# Designing a minibinder for a LytTR-type domain

The target is an HTH LytTR-type domain-containing protein from Eubacteriales, and the sequence used may be one domain of it. The site combines a hydrophobic patch of methionine, isoleucine, leucine and aromatic side chains with charged residues around it.

Target sequence: MGECKLLIKENEGILVCGNSTRVARIRVRDINYISCDNRIITIHTDGFQDSFYGKIGEVYNVLKGYGFEYVNESEIVNIMKIRKMHTNYVVLHEETELICSKTCKHRVRELMWN

The starting binder has 80 residues and meets the site with its first two helices: QDEEVEEIAFISIRFLRRRIRRVRARKRREGAGSARVRRERRRLRVMYESFLEIAERIRRRHGSAYDFLFDAIEREYEAV

In silico complex, binder last:
């Protein structure tokens, strides 16, 4: 099972993740957040999840221009999906709560307030 | 009660409005034909589409109470 390659079809707003044996096409606007656990990346949307072997930093690199930012070392949030920000966590519109590290809180708050 | 809606609109709208302003400023500096400006407009469209879905959720819960704000954002986006 090989590492998936990532690209954005910018005219379509589609994240493509695939290798020689699989391909997933995910609308960027549907992505709520991304998580990484033991080098398995999971793309979270309202209706489904897609998981693949990879590095979260590579996911960040292709998505950061679309309003995605780390909330902690293992999770990246779509800022357009944040409903509420608390002291130590954010709440998304679909009610997921993500821990927001002290370092990442300042970065995310700066994007929202300034 | 309405705290939830107010926070949603503020967070998403502030972020989106800043991105709109940034793309407009870059268009002024580099021109509409710049590869960077075209790329940023495509990315902005994706974020605007996310905003439209969020606005629809708010309308289902609160009717037209925030349409003045959504209309302002639409006008700003269309000027890009």
């Amino acid at each position: 099972m090989g590492e998936c390659k990532l690209l954005i079809k910018e005219n379509e707003g589609i994240l493509v993740c695939g290798n020689s044996t699989r391909v997933a096409r995910i609308r960027v606007r549907d992505i709520n957040y991304i998580s990484c656990d033991n080098r398995i990346i999971t793309i979270h949307t309202d209706g489904f999840q897609d998981s693949f072997y990879g590095k979260i930093g590579e996911v960040y690199n292709v998505l950061k221009g679309y309003g995605f930012e780390y909330v902690n070392e293992s999770e990246i949030v779509n800022i357009m999906k944040i409903r509420k920000m608390h002291t130590n966590y954010v709440v998304l519109h679909e009610e997921t709560e993500l821990i927001c590290s002290k370092t990442c809180k300042h970065r995310v708050r700066e994007l929202m307030w300034n | 009660q309405d705290e939830e809606v107010e926070e949603i609109a503020f967070i998403s709208i502030r972020f989106l409005r800043r991105r709109i302003r940034r793309v407009r400023a870059r268009k002024r500096r580099e021109g509409a034909g710049s590869a960077r400006v075209r790329r940023e407009r495509r990315r902005l469209r994706v974020m605007y589409e996310s905003f439209l879905e969020i606005a629809e959720r708010i309308r289902r819960r609160h009717g037209s109470a925030y349409d003045f704000l959504f209309d302002a954002i639409e006008r700003e986006y269309e000027a890009v």

All structures here are computed, and every statement about binding is a prediction drawn from a modelled interface, not a measurement. Mutations are always in the binder. Each variant is built on and compared with the reference, the best design so far.

## The central patch and its neighbors

What happens with Ile11 to Phe and Arg57 to Glu? Ile11 rests against the target's Ile82, Lys84 and Met112, and Arg57 forms a salt bridge with its Asp46.

Prediction: Affinity is expected to stay about the same, so the reference stands. Phe11 keeps only the Met112 contact, while Glu57 pairs with the target's Arg83. A gain may be offsetting a loss.

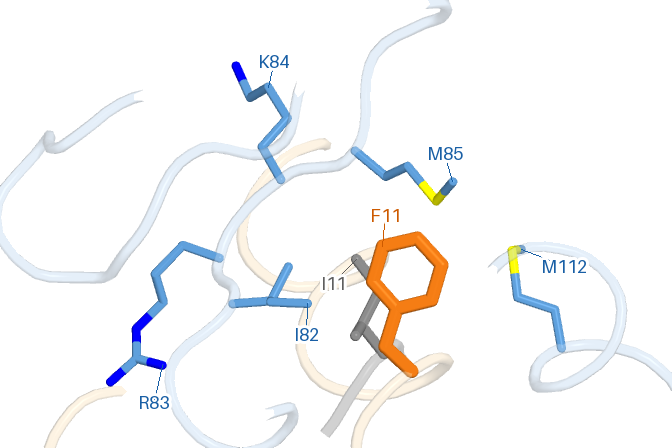
Ile11 to Phe near the target's Ile82, Lys84 and Met112, with the old side chain gray, the new one orange and target residues blue. Dashes in these pictures mark polar contacts in a single prediction; the text counts only contacts that most of the models share.

How do Glu7 to Trp and Val46 to Met fare? Glu7 touches the target's Lys84, and Val46 sits against its Val28, Arg29 and Tyr66.

Prediction: The modelled interface deteriorates sharply, and both mutations are dropped. No reliable placement of the binder emerges. Both side chains grow, so crowding at either position is plausible.

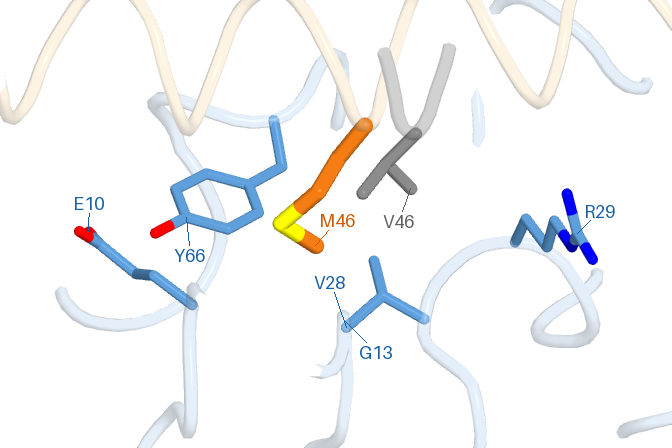
Val46 to Met beside the target's Val28, Arg29 and Tyr66.

What about Ser12 to Leu with Val46 to Ile? Ser12 grazes the target's Met80, Ile82 and His93, while Val46 lies against its Val28, Arg29 and Tyr66.

Prediction: This variant is predicted to bind far more weakly and is discarded. The model cannot dock it with confidence. Added hydrophobic bulk helps only where there is room, which one or both positions may lack.

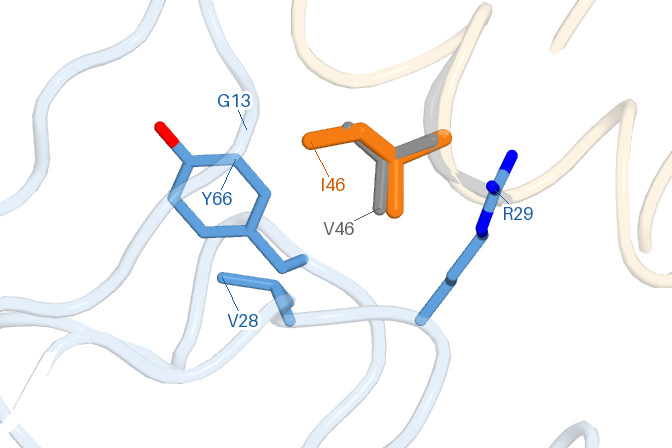
Val46 to Ile among the target's Gly13, Val28, Arg29 and Tyr66.

What follows from Ser12 to Glu and Glu53 to Asp? Ser12 lies near the target's Met80, and Glu53 forms salt bridges with its Arg29 and Lys81, close to the like-charged Asp30.

Prediction: Predicted affinity is much lower, and the starting design remains the reference. The binding arrangement is again uncertain. Glutamate may sit poorly beside a hydrophobic patch, and the shorter aspartate may fall short of its partners.

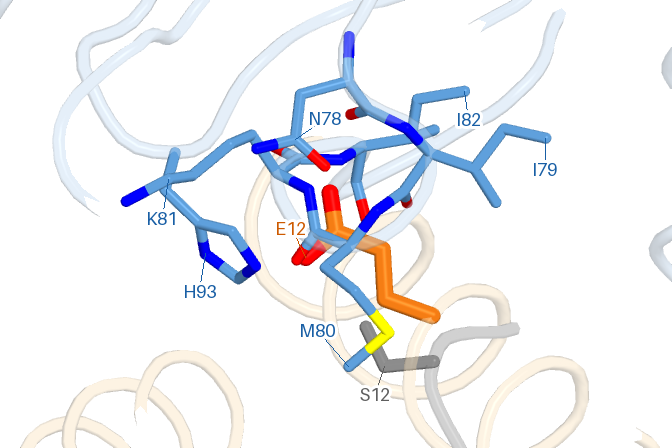
Ser12 to Glu near the target's Met80, Ile82 and His93, with the variant laid onto the earlier design's pose.

## The charged rim

What is the effect of Glu4 to Asp and Leu69 to Asn? Glu4 lies against the target's Arg83 and forms a salt bridge with it. Leu69, in helix 3, makes no lasting contact with the target.

Prediction: The modelled interface improves, and this variant becomes the reference. Neither new residue touches the target consistently, so the contacts do not explain the gain.

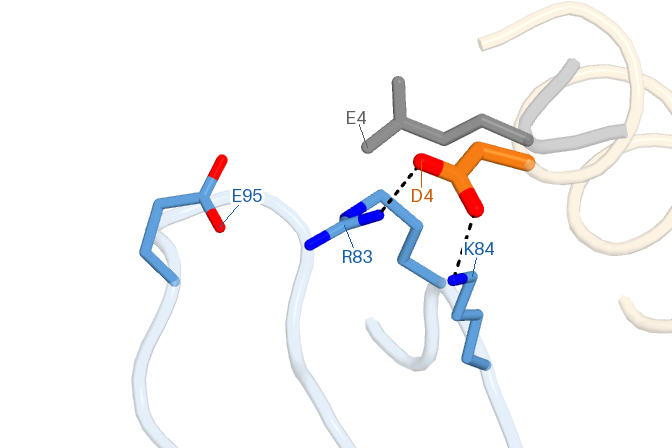
Glu4 to Asp near the target's Arg83, Lys84 and Glu95.

How does the binder respond to Arg19 to Gln and Arg43 to Gln? Arg19 hydrogen-bonds to the backbone of the target's Gly65. Arg43 pairs with its Glu10 and rests on Gly65 and Tyr66.

Prediction: The variant is predicted to bind more tightly, and both mutations are carried forward. Gln19 lets go of the target, Gln43 keeps the Gly65 and Tyr66 contacts, and the binder's Arg42 takes up a salt bridge with Glu10. Thinning an arginine-rich surface may ease repulsion within the binder, though neither mutation is tested alone.

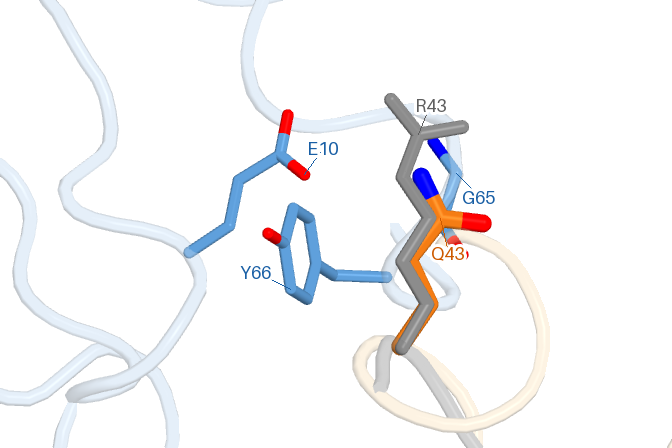
Arg43 to Gln beside the target's Glu10, Gly65 and Tyr66.

What do Arg39 to Asp and Val46 to Leu do? Arg39 forms a salt bridge with the target's Glu10, and Val46 contacts its Val28, Arg29 and Tyr66.

Prediction: The pair is predicted to be harmful and is not kept. Asp39 loses Glu10, whose charge it now shares. Leu46 trades Arg29 for the target's Gly13, and the binder's Glu49 loses its salt bridge to Arg29. Either disturbance could be responsible.

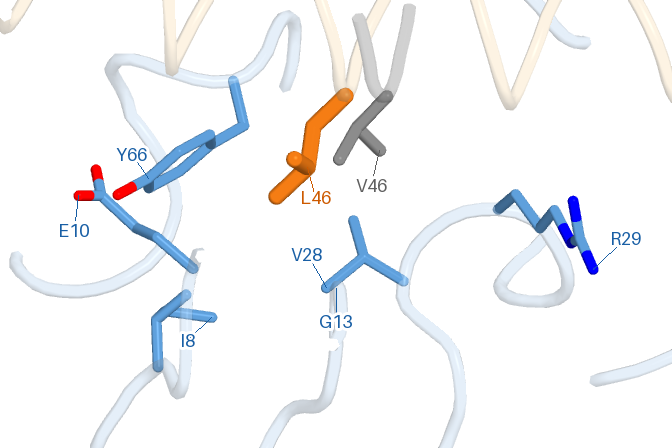
Val46 to Leu among the target's Gly13, Val28, Arg29 and Tyr66.

Do Gln1 to Glu and Glu7 to Arg matter? In this reference, Gln1 only brushes the target's Thr87, and Glu7 its Arg109.

Prediction: They are predicted to be harmless but bring no clear gain, leaving the reference unchanged. Neither new residue holds a contact, which may be why even a charge reversal is tolerated.

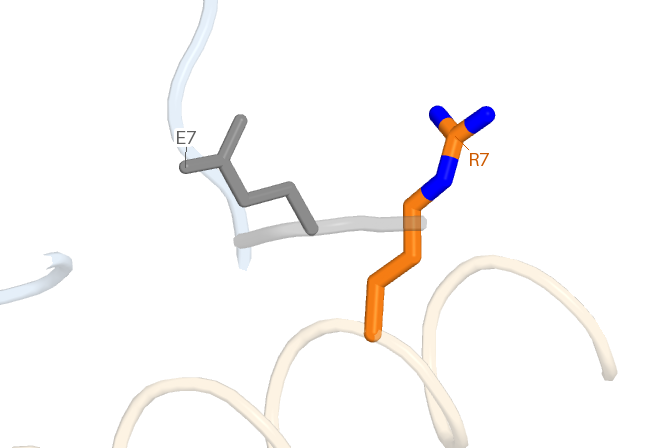
Glu7 to Arg, with the old binder laid onto the new pose and no target residue close enough to draw.

## Across the two contact helices

What comes of Phe15 to Gly and Arg42 to Met? Phe15 nestles against the target's Gly67, Ile79, Met80 and Leu111. Arg42 touches its Asn11 and forms a salt bridge with Glu10.

Prediction: The variant is predicted to bind much more weakly and is set aside. Gly15 loses all the ring's contacts, and Met42 touches Glu10 without charge pairing. Emptying a hydrophobic patch with a residue that also destabilizes helices is a likely cause, although the lost salt bridge may contribute.

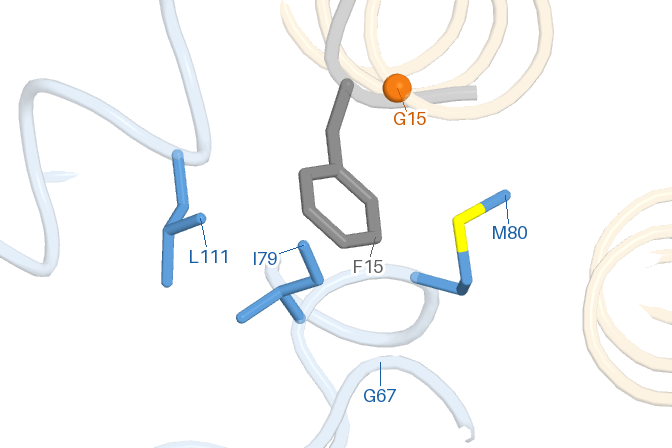
Phe15 to Gly facing the target's Gly67, Ile79, Met80 and Leu111.

How about Ile8 to Thr with Arg61 to Gln? Ile8 now skims the target's Arg83. Arg61 sits near that same positive charge and pairs with the target's Glu95.

Prediction: Predicted affinity hardly moves, and the reference stays. Neither replacement maintains a target contact. Removing a repulsion and an attraction together may roughly cancel out.

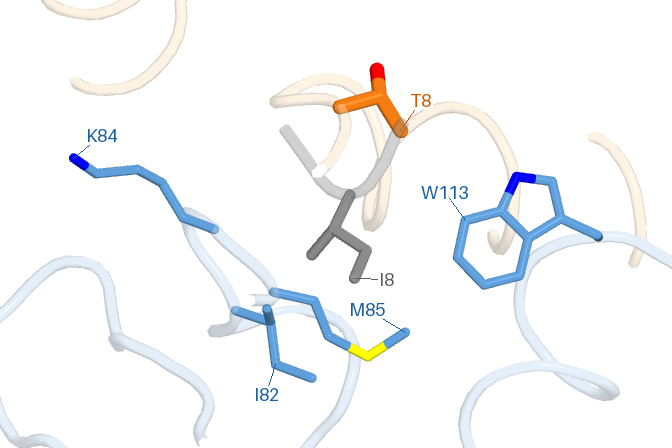
Ile8 to Thr with the target's Ile82, Lys84, Met85 and Trp113.

What results from Glu7 to Asp and Glu49 to Arg? Glu7 has slight contact with the target's Arg109, and Glu49 forms a salt bridge with its Arg29.

Prediction: The modelled interface deteriorates, so neither is adopted. Asp7 stays clear of the target, while Arg49 puts a positive charge beside Arg29. Turning attraction into repulsion is the likelier explanation.

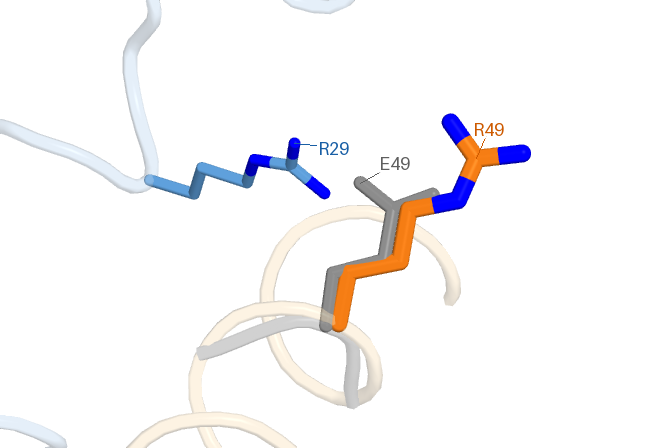
Glu49 to Arg next to the target's Arg29.

Where do Arg45 to Thr and Ile54 to Leu lead? Arg45 hydrogen-bonds to the backbone of the target's Asn11, and Ile54 leans on its His93.

Prediction: The modelled interface is about as good as before, and the reference is retained. Thr45 gives up the hydrogen bond, while Leu54 preserves the His93 contact. That bond appears dispensable, though new ones from the binder's Ser12 and Arg18 may compensate.

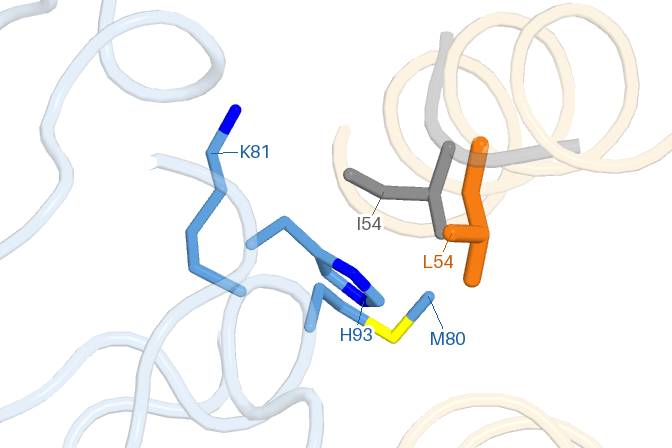
Ile54 to Leu near the target's Met80, Lys81 and His93.

## The face of helix 1

What happens with Ser12 to Phe and Leu16 to Lys? Both original residues lie against the target's Met80.

Prediction: Predicted affinity falls steeply, and the variant is rejected. No trustworthy complex is found. A bulky ring may not fit at position 12, and lysine brings charge to a hydrophobic contact.

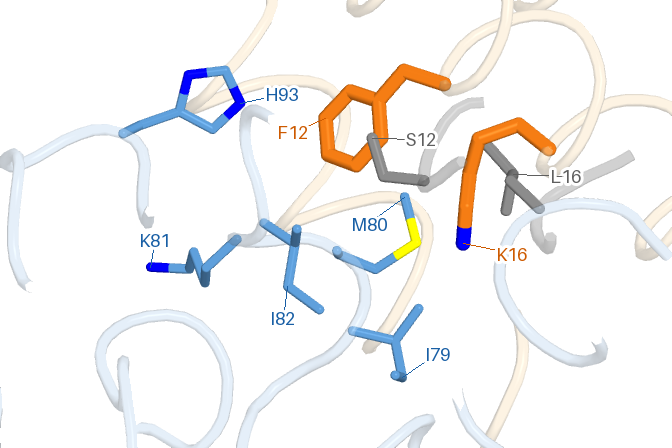
Ser12 to Phe and Leu16 to Lys around the target's Ile79, Met80 and Ile82.

How do Asp4 to Asn and Ser12 to Glu compare with the reference? Asp4 has no persistent target contact, while Ser12 touches the target's Met80.

Prediction: The variant is predicted to bind more weakly and is not carried forward. Asn4 grazes the target's Lys84 and His86. Glu12 contacts Met80 and hydrogen-bonds to the target's His93, but that may not repay the cost of partly burying a charge. Losing the negative charge at position 4 could also matter.

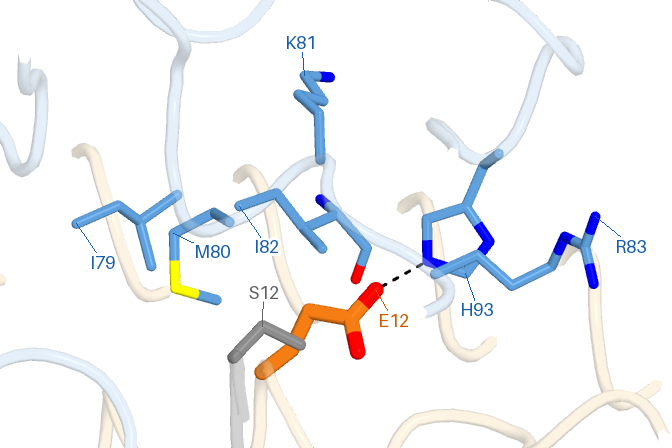
Ser12 to Glu near the target's Met80, Ile82 and His93.

What about Ile11 to Leu with Gln43 to Asn? Ile11 sits against the target's Ile82 and Met112, and Gln43 against its Gly65 and Tyr66.

Prediction: These mutations are predicted to be very harmful, and the reference holds. Leu11 exchanges Ile82 for the target's Trp113, and Asn43 adds hydrogen bonds to Tyr66 and the Gly65 backbone. The contacts do not explain so large a loss, especially as Phe11 also gave up Ile82 with little net effect.

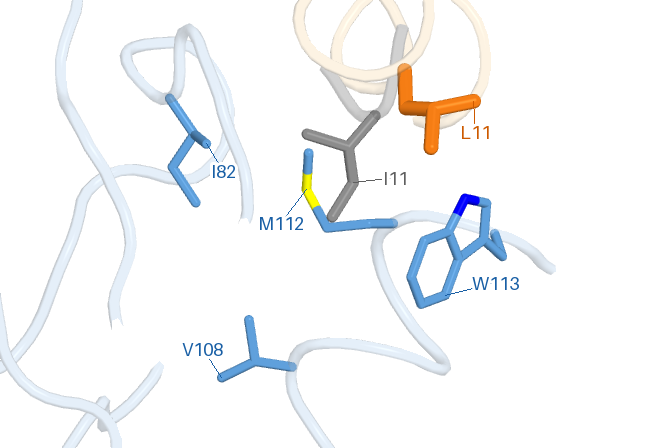
Ile11 to Leu among the target's Ile82, Val108, Met112 and Trp113.

What is the effect of Ile8 to Leu and Arg18 to Met? Ile8 lightly touches the target's Arg83. Arg18 lies along its Leu111 and Asn114, hydrogen-bonding to the latter's backbone.

Prediction: Binding is predicted to be essentially unchanged, so the reference stays. Leu8 makes only glancing contacts, while Met18 rests on the target's Met112 and Asn114. Nonpolar contact may make up for the missing hydrogen bond.

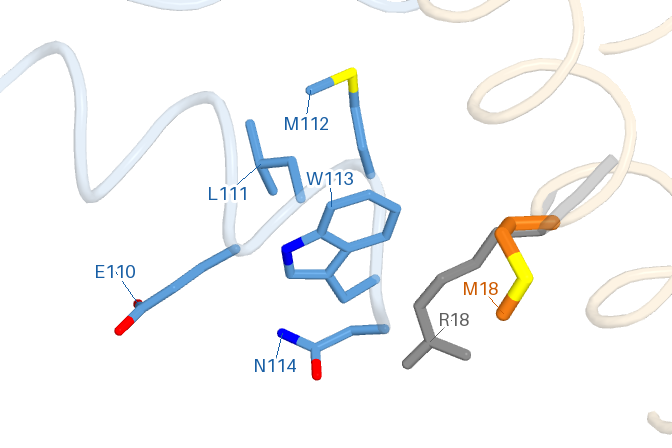
Arg18 to Met beside the target's Leu111, Met112 and Asn114.

## The Met80 to Arg83 stretch of the target

What follows from Ile8 to Gln and Arg57 to Glu? Ile8 just reaches the target's Arg83, and Arg57 pairs with its Asp46.

Prediction: Predicted affinity is higher, and this variant becomes the reference. The binder shifts. Gln8 contacts the target's Ile82 and Arg83 and hydrogen-bonds to Arg83 and the Met80 backbone, while the binder's Arg14 bonds to the backbone of the target's Met112 and Trp113. Glu57 has no stable partner. Glutamine's reach and amide group may explain the gain, but its effect is not isolated.

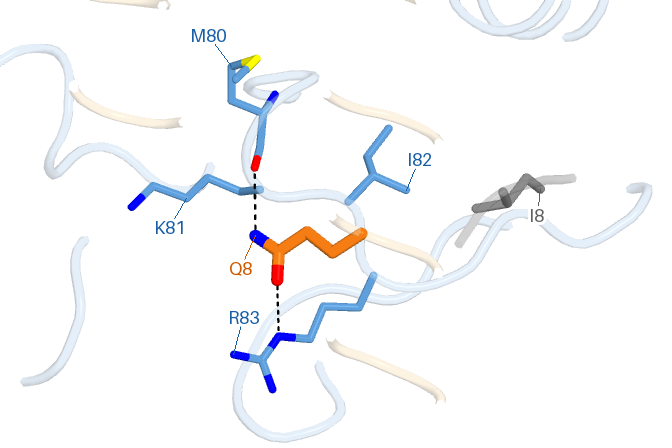
Ile8 to Gln near the target's Met80, Ile82 and Arg83, with the old binder laid onto the new pose.

How do Ser12 to Ala and Arg28 to Ala fare? Ser12 contacts the target's Met80, whereas the binder's Arg28 makes no regular target contact.

Prediction: Both together are predicted to be harmless, with no gain to displace the reference. Ala12 keeps the Met80 contact and Ala28 stays away from the target. Small size seems to matter more at position 12 than the hydroxyl group.

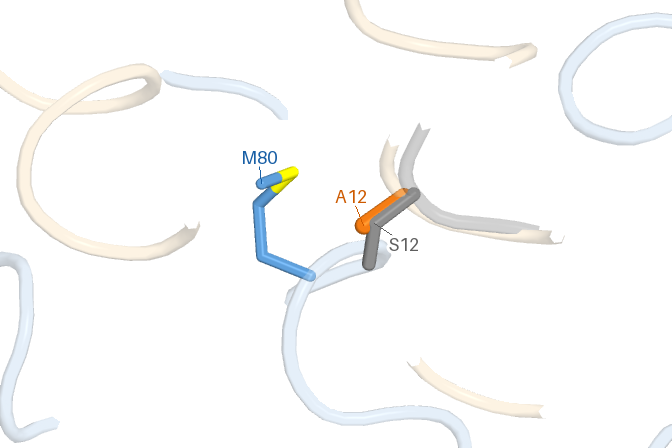
Ser12 to Ala against the target's Met80.

What do Val5 to Ala and Tyr48 to Phe do? Neither original residue is in sustained contact with the target.

Prediction: The modelled interface deteriorates, and the mutations are left out. The new residues do not engage the target either, yet Gln8 loses its hydrogen bonds and Val46 its contact with the target's Arg29. Altered packing within the binder may be changing how its helices meet the site.

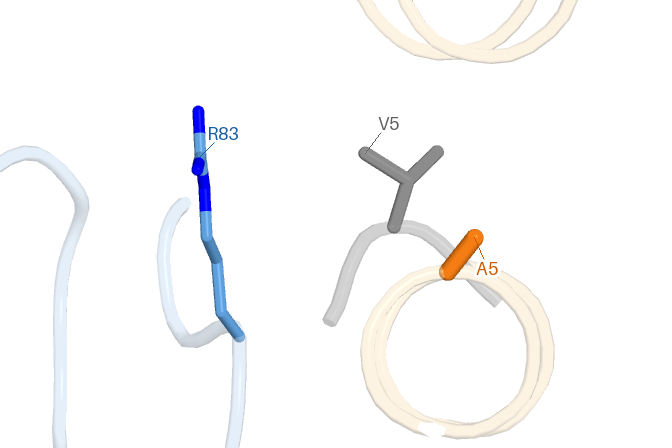
Val5 to Ala near the target's Arg83.

## The whole interface

The best design carries Glu4 to Asp, Ile8 to Gln, Arg19 to Gln, Arg43 to Gln, Arg57 to Glu and Leu69 to Asn. It is predicted to bind far more tightly than the start, with a confidently modelled interface in which Asp4 now pairs with the target's Lys84.

Final sequence: QDEDVEEQAFISIRFLRRQIRRVRARKRREGAGSARVRRERRQLRVMYESFLEIAEEIRRRHGSAYDFNFDAIEREYEAV

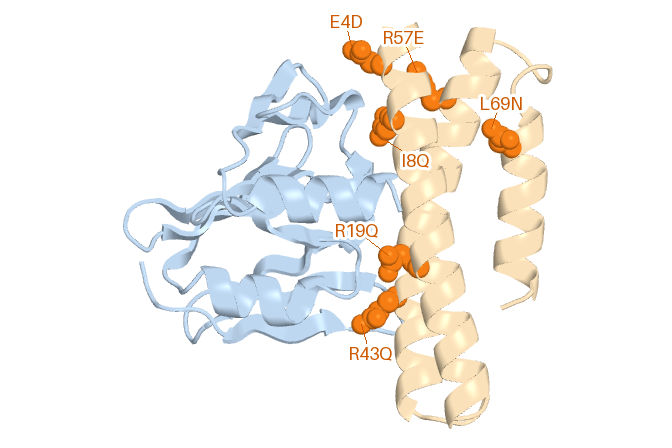
The final complex, with the target pale blue, the binder pale orange and side chains that differ from the start as orange spheres.

Because mutations come in pairs, preferences at single positions are inferences. On helix 1, the predictions favor a large hydrophobic residue, Phe15, against the target's Ile79, Met80 and Leu111, with Ile11 on its Ile82 and Met112. They favor serine or alanine at position 12, beside the target's Met80, and a hydrogen-bonding glutamine at position 8.

On helix 2, they favor a compact Val46 against the target's Val28, Arg29 and Tyr66, and Gln43 over its Gly65 and Tyr66. Charges should complement the rim, with Arg39 and Arg42 near the target's Glu10, and Glu49 and Glu53 facing its Arg29.

The predictions argue against larger side chains at positions 12 and 46, removing the ring at 15, and putting a positive charge at 49. Even conservative swaps and residues away from the target call for care, and extra hydrogen bonds alone do not ensure higher predicted affinity.